Interviewer: What surface of the target does the binder cover?

Designer: A largely hydrophobic strand edge and the adjoining face of a flavodoxin-like fold domain-containing protein from Tetrapisispora blattae. All structures and outcomes here are computed, with nothing measured.

Interviewer: The target sequence is: MKKKKNQANVTNKMTNSSLTSQSKNALIVLAHPESHSLNHSLMEATVKDLKSKGYQVKVSDLYAMNWDAFVKRSDFKNVTEVQAVSMLEASGRAYTEKALTEDVMEEQAKIEWADLIIFQFPLWWYSMPAILKGWFDRVFSNGFAYGFGFPRDDDIFSKKKALIMVTIGAEEKRFSRKDAYCSTDVLL

The starting minibinder, our first baseline, is: GIPLRELVRRTEKTENVTVTTTVYETDKGNLIFFFLLEPRNSKVDLAEEIMRHLARLMEHIRENL

How does it sit?

Designer: Its third strand pairs with the target's strand from Ala162 to Ile168, and its helix lies alongside.

Interviewer: What do the binder edits p.Arg10Phe, p.Ile32Tyr and p.Leu57Met do?

Designer: Predicted affinity is lower. Binder Tyr32 keeps isoleucine's contacts and adds a hydrogen bond to target Gln120, while Met57 settles against target Val166 and position 10 stays uninvolved. But binder Met58 loses target Phe121 and Leu123, possibly offsetting those gains.

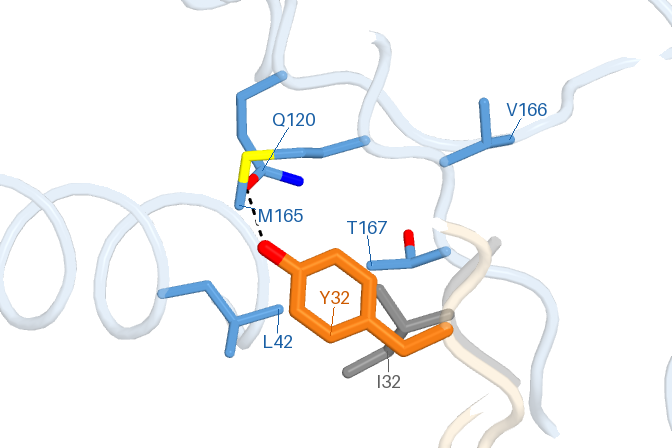
The edit p.Ile32Tyr near target Leu42, Gln120 and Thr167, with the old side chain gray, the new orange and the target blue. Each close-up shows one of several predicted models, with close polar atoms joined by dashes; the text follows the consensus of the predictions, so the two can differ.

Interviewer: And p.Arg5Lys with p.Glu25Arg?

Designer: Predicted affinity is essentially unchanged. Neither position holds a steady target contact before or after, which may explain the tolerated charge reversal.

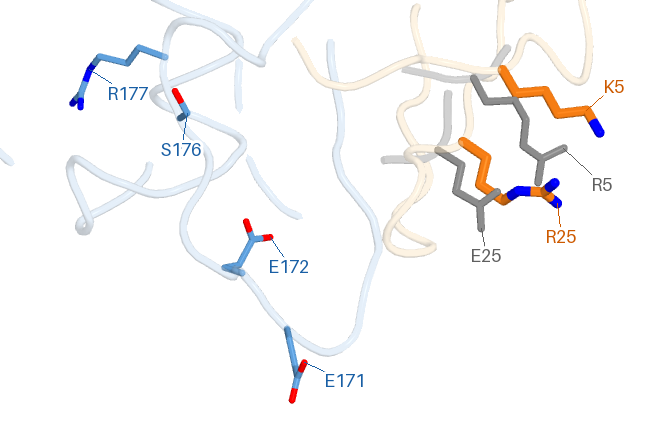
The edits p.Glu25Arg and p.Arg5Lys, with target Glu171, Glu172 and Arg177.

Interviewer: What about p.Arg5Asp and p.Ile50Phe?

Designer: This variant is computed to be strongly unfavorable. Position 5 remains uninvolved. Binder Phe50 retains target Phe119 and Phe136 but trades Ala162 for Ile164, and binder Leu54 loses target Phe121. The ring may be too bulky here.

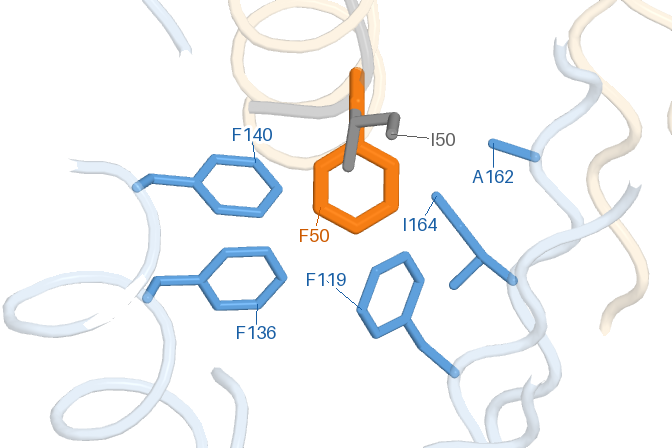
The edit p.Ile50Phe among target Phe119, Phe136, Ala162 and Ile164.

Interviewer: Next, p.Asn30Trp, p.Leu37Ile and p.Met51Leu?

Designer: Predicted affinity is far lower. The binder docks differently: position 30 moves from target Leu38 to Phe157, position 37 pairs with target Val166 and Ile168 instead of Ala162, and position 51 leaves target Phe136 and Phe140. No single edit can be blamed.

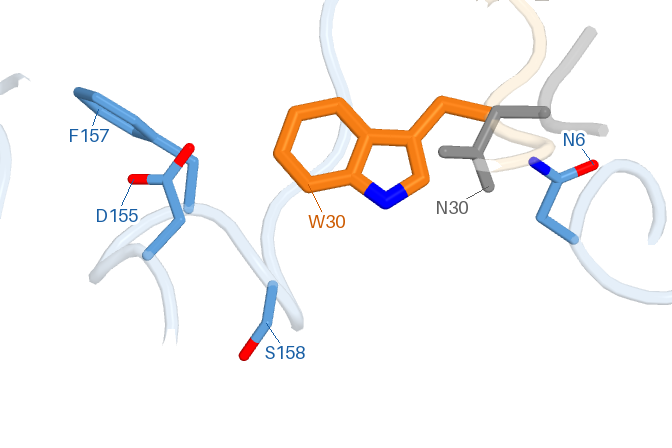
The edit p.Asn30Trp by target Phe157 and Ser158, with the old binder overlaid on the new pose.

Interviewer: How do p.Arg5Glu, p.Glu38Trp and p.Leu46Gln fare?

Designer: They are computed to be very unfavorable. Position 5 still touches nothing steadily, but the binder reorients. Its Trp38 lies near target Ile168, giving up glutamate's salt bridge to target Lys161. Polar Gln46 loses leucine's packing on target Phe157 and Ala162.

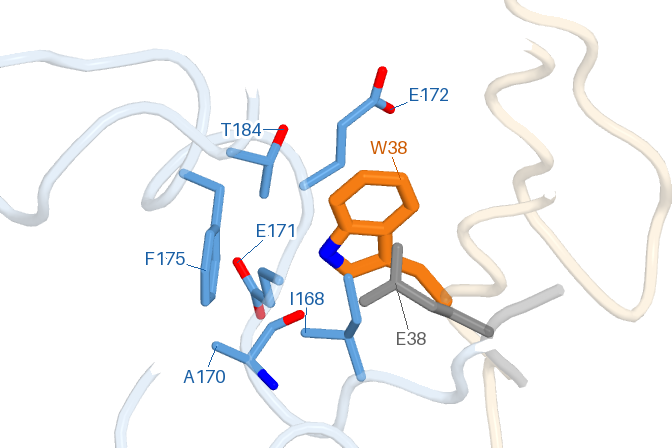
The edit p.Glu38Trp by target Ile168 and Phe175, with the old binder overlaid on the new pose.

Interviewer: And p.Asp45Val with p.Ile50Asn?

Designer: Much lower predicted affinity. Binder Val45 gains packing on target Phe150, but Asn50 only grazes target Phe119 and Ala162, and the binder shifts. An amide probably suits this greasy pocket poorly.

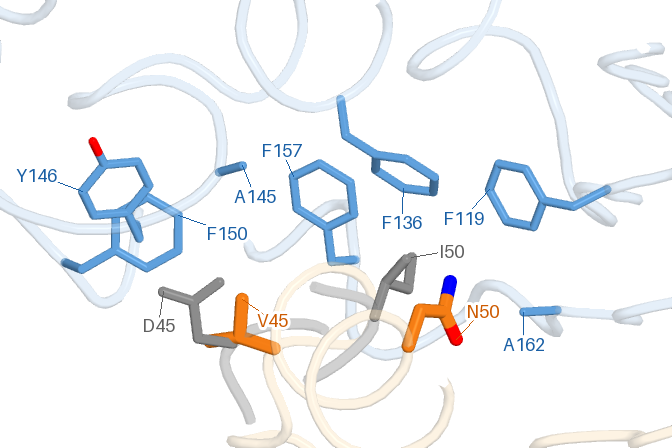
The edits p.Ile50Asn and p.Asp45Val near target Phe119, Phe150 and Ala162.

Interviewer: What follows from p.Phe34Met, p.Asn41Thr and p.Leu46Glu?

Designer: A steep fall in predicted affinity. In a new pose, binder position 34 leaves target Leu163 and Met165, Thr41 stays marginal, and Glu46 has no steady partner. Both polar replacements of binder Leu46 accompany lost packing, suggesting it needs to be hydrophobic.

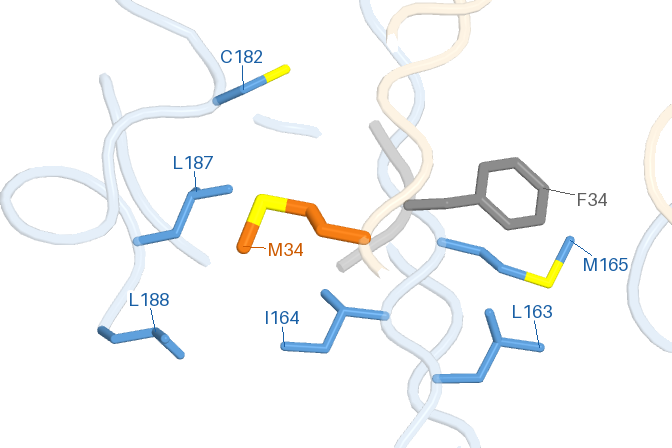
The edit p.Phe34Met near target Leu163, Ile164, Met165 and Leu187.

Interviewer: What about p.Leu31Phe and p.Glu38Asp?

Designer: The pair is computed to be strongly unfavorable. The binder relocates, its position 31 losing the backbone bond to target Ile168 and its Asp38 pairing with target Arg177 instead of Lys161. Keeping the charge does not preserve the arrangement, though either edit could be responsible.

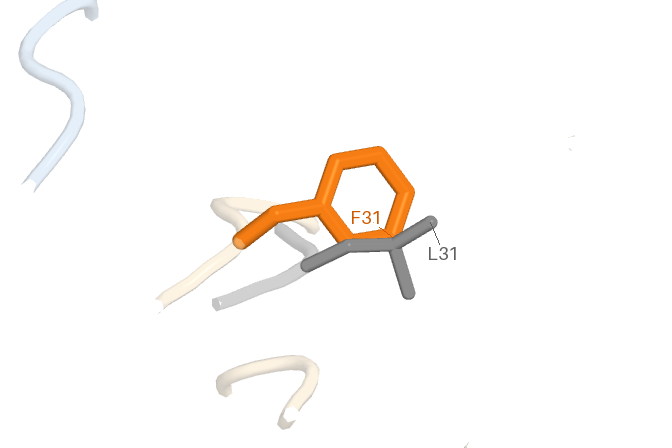
The edit p.Leu31Phe, with the old binder overlaid on the new pose and no target residue close enough to draw.

Interviewer: And p.Asn41Glu with p.Leu65Met?

Designer: Predicted affinity holds about level. Binder position 41 still just brushes target Ser158, while terminal position 65 exchanges target Ile168 for Tyr126, apparently an even hydrophobic trade.

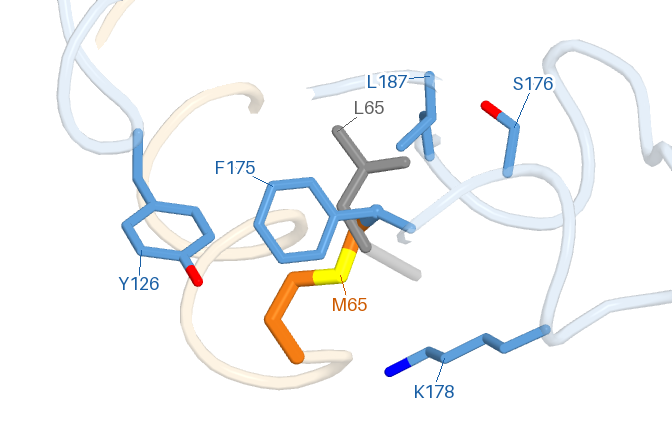
The edit p.Leu65Met near target Tyr126, with the old binder overlaid on the new pose.

Interviewer: How about p.Pro39Tyr and p.Ala47Val?

Designer: Predicted affinity is much lower. The binder shifts, its position 39 losing target Lys160 and its position 47 losing target Phe140, Ala145 and Phe157. Larger side chains may not fit where proline and alanine sit snugly.

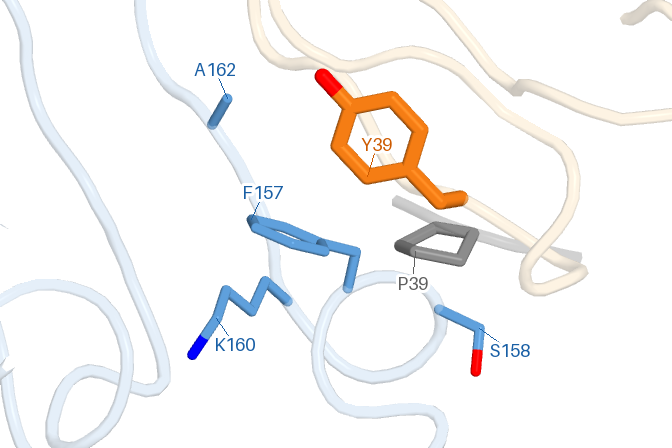
The edit p.Pro39Tyr near target Phe157, Ser158 and Lys160.

Interviewer: Then p.Glu38Tyr and p.Leu65Phe?

Designer: These are computed to be highly unfavorable. In another pose, binder Tyr38 abandons target Lys161 for the Ile168 region, and Phe65 finds no steady contact. Every variant replacing binder Glu38 docks differently, though each carries other edits.

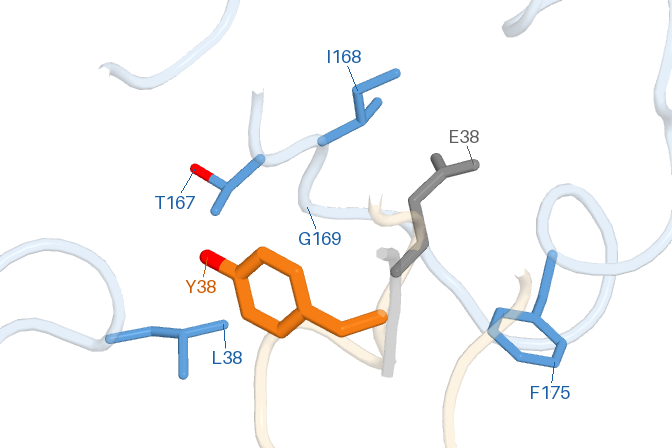
The edit p.Glu38Tyr by target Leu38, Thr167 and Ile168, with the old binder overlaid on the new pose.

Interviewer: What do p.Phe33Leu and p.Phe34Ile give?

Designer: Higher predicted affinity, and a new baseline. Binder Leu33 keeps the backbone bond to target Val166 and the packing on Ile168, while Ile34 still covers target Leu163 and Met165. The pose shifts, bringing binder Phe35, Leu37 and His53 against target Ile164. Smaller side chains may let the strand settle closer.

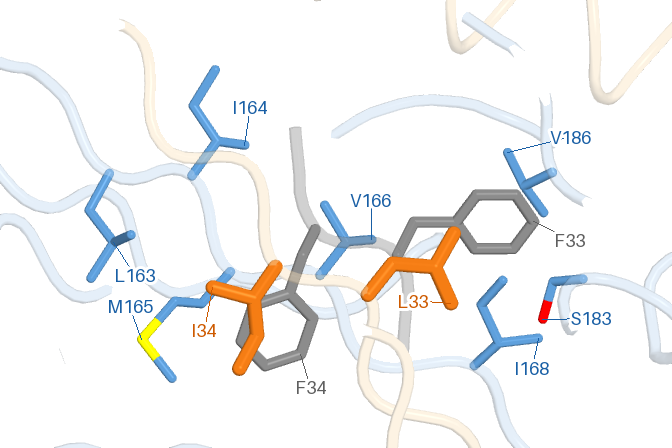
The edits p.Phe33Leu and p.Phe34Ile along target Leu163, Met165, Val166 and Ile168.

Interviewer: And p.Leu33Phe, p.Ile34Phe and p.Glu48Gln?

Designer: Predicted affinity drops. The restored rings keep the same partners, and position 48 makes no steady contact either way. Binder Leu37 and His53 lose target Ile164, consistent with undoing that shift.

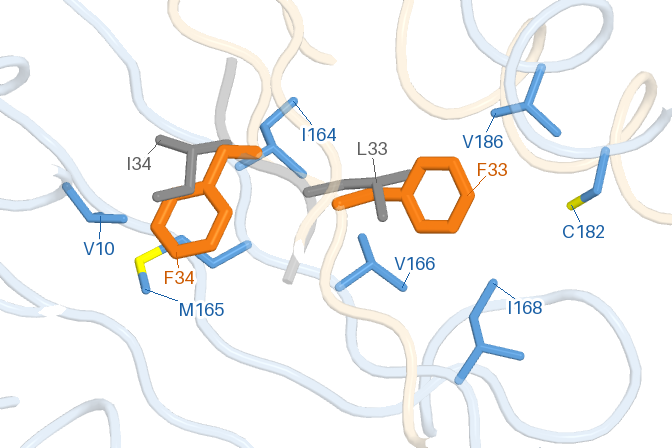
The edits p.Leu33Phe and p.Ile34Phe along target Ile164, Met165, Val166 and Ile168.

Interviewer: What about p.Leu33Phe with p.Met51Leu?

Designer: That is computed to be unfavorable. Binder Phe33 adds target Leu187, but Leu51 keeps only target Phe136, losing Phe140, and binder His53 leaves target Ile164. Methionine's longer reach may matter.

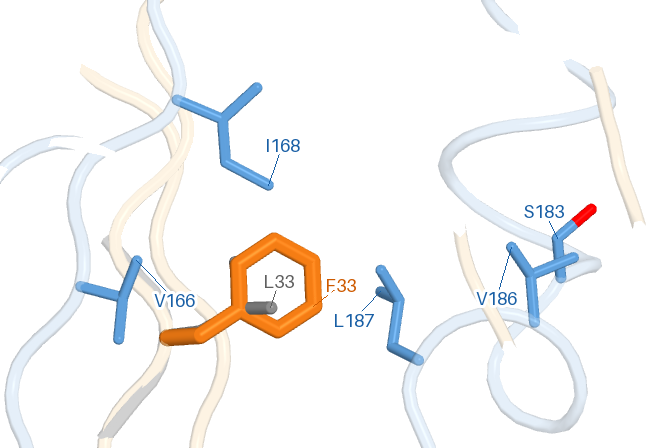
The edit p.Leu33Phe near target Val166, Ile168 and Leu187.

Interviewer: Next, p.Tyr24Phe, p.Leu37Glu and p.Arg62Glu?

Designer: Predicted affinity is far lower. No reliable pose emerges, so new contacts are unknown. In the baseline, binder Tyr24 is uninvolved, Arg62 rests on target Tyr126, and Leu37 on target Ile164, where a charge would plausibly be costly.

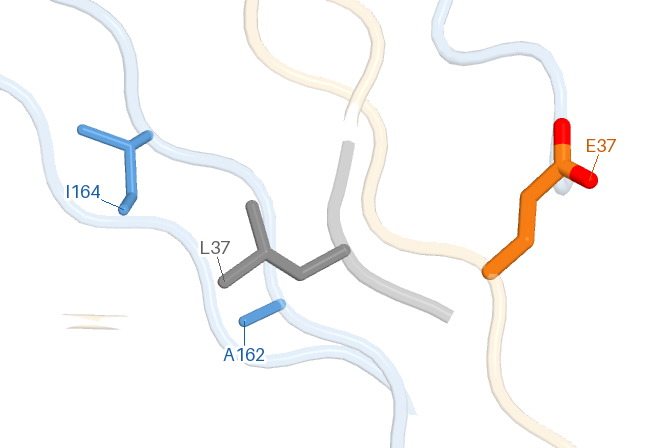
The edit p.Leu37Glu near target Ala162 and Ile164, with the variant overlaid on the earlier pose.

Interviewer: And p.Asn30Asp, p.Ile34Phe and p.Met58Pro?

Designer: Together they are computed to be favorable, and become the baseline. Binder Asp30 stays on target Leu38 and adds a hydrogen bond to the target's Ala170 backbone, a natural partner for a carboxylate. Phe34 keeps isoleucine's partners. With a shift in pose, binder Pro58 lies on target Tyr126 and Leu57 takes over from Met58 on target Phe121. Proline usually strains a helix, and the credit cannot be divided.

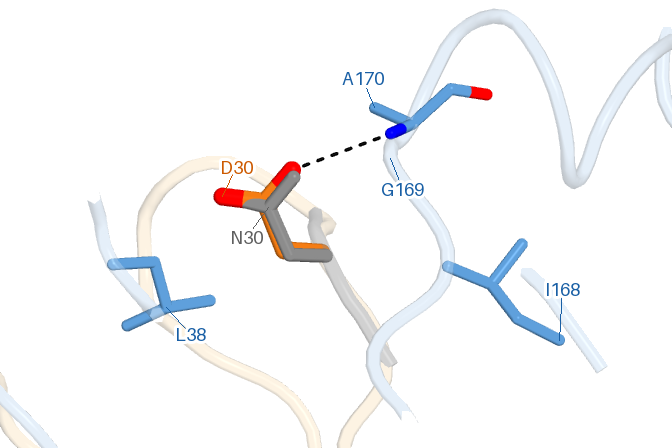
The edit p.Asn30Asp beside target Leu38, Gly169 and Ala170.

Interviewer: How do p.Leu31Ile and p.Ile32Val compare?

Designer: They are computed to be neutral, so the baseline stays. Binder Ile31 loses target Lys173 but keeps its backbone bond to Ile168. Val32 loses target Leu38 but keeps Leu42 and Thr167. The lost contacts seem dispensable.

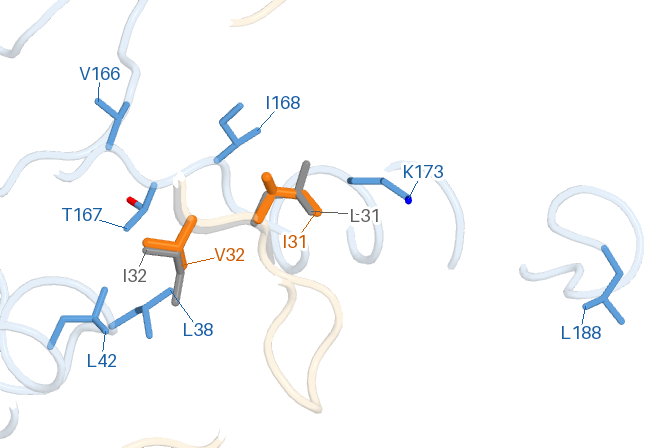
The edits p.Ile32Val and p.Leu31Ile near target Leu38, Leu42, Ile168 and Lys173.

Interviewer: And p.Ile32Val with p.Leu33Phe?

Designer: Predicted affinity barely moves, and the baseline stands. Binder Val32 again loses target Leu38, while Phe33 keeps leucine's contacts with target Val166 and Ile168. So phenylalanine at 33 is not always costly.

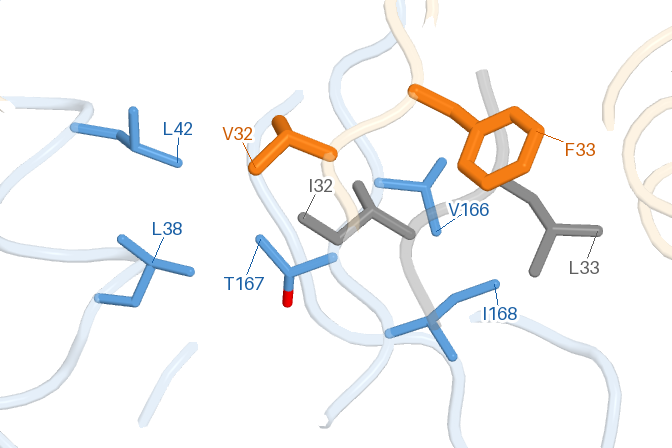
The edits p.Ile32Val and p.Leu33Phe near target Leu42, Val166, Thr167 and Ile168.

Interviewer: Which design is best overall?

Designer: The one carrying p.Asn30Asp, p.Phe33Leu and p.Met58Pro. Its predicted affinity is far higher than at the start, and its modelled interface is confident.

Its sequence is: GIPLRELVRRTEKTENVTVTTTVYETDKGDLILFFLLEPRNSKVDLAEEIMRHLARLPEHIRENL

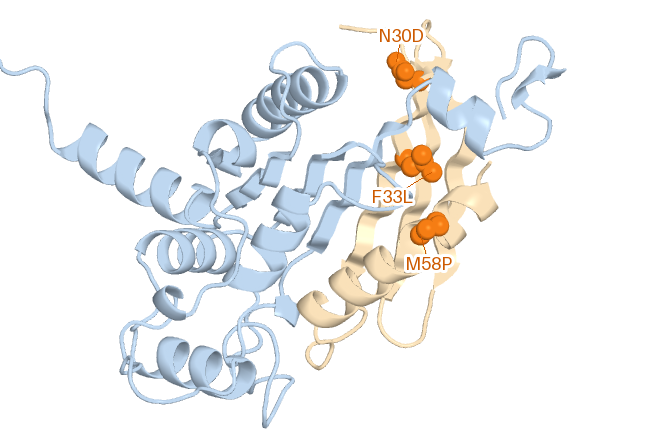
The final complex, target pale blue and binder pale orange, with side chains changed from the start as orange spheres.

Interviewer: What does this target want from a binder?

Designer: The predictions favor a hydrophobic strand, with binder positions 31, 33, 35 and 37 pairing with the backbone of target Ile168, Val166, Ile164 and Ala162. Binder position 32 takes isoleucine or valine, while 33 and 34 accept aliphatic or aromatic residues depending on context. At the strand's ends, they favor binder Asp30 by target Ala170 and Glu38 by target Lys161.

On the binder's helix, they favor Leu46, Ile50, Met51 and Leu54 against the target's phenylalanine-rich face, a small Ala47, and Pro58 by target Tyr126. Since edits come in groups, the cautions are inferences: avoid polar residues at binder positions 37, 46 and 50, extra bulk at 39, 47 and 50, and replacing Glu38.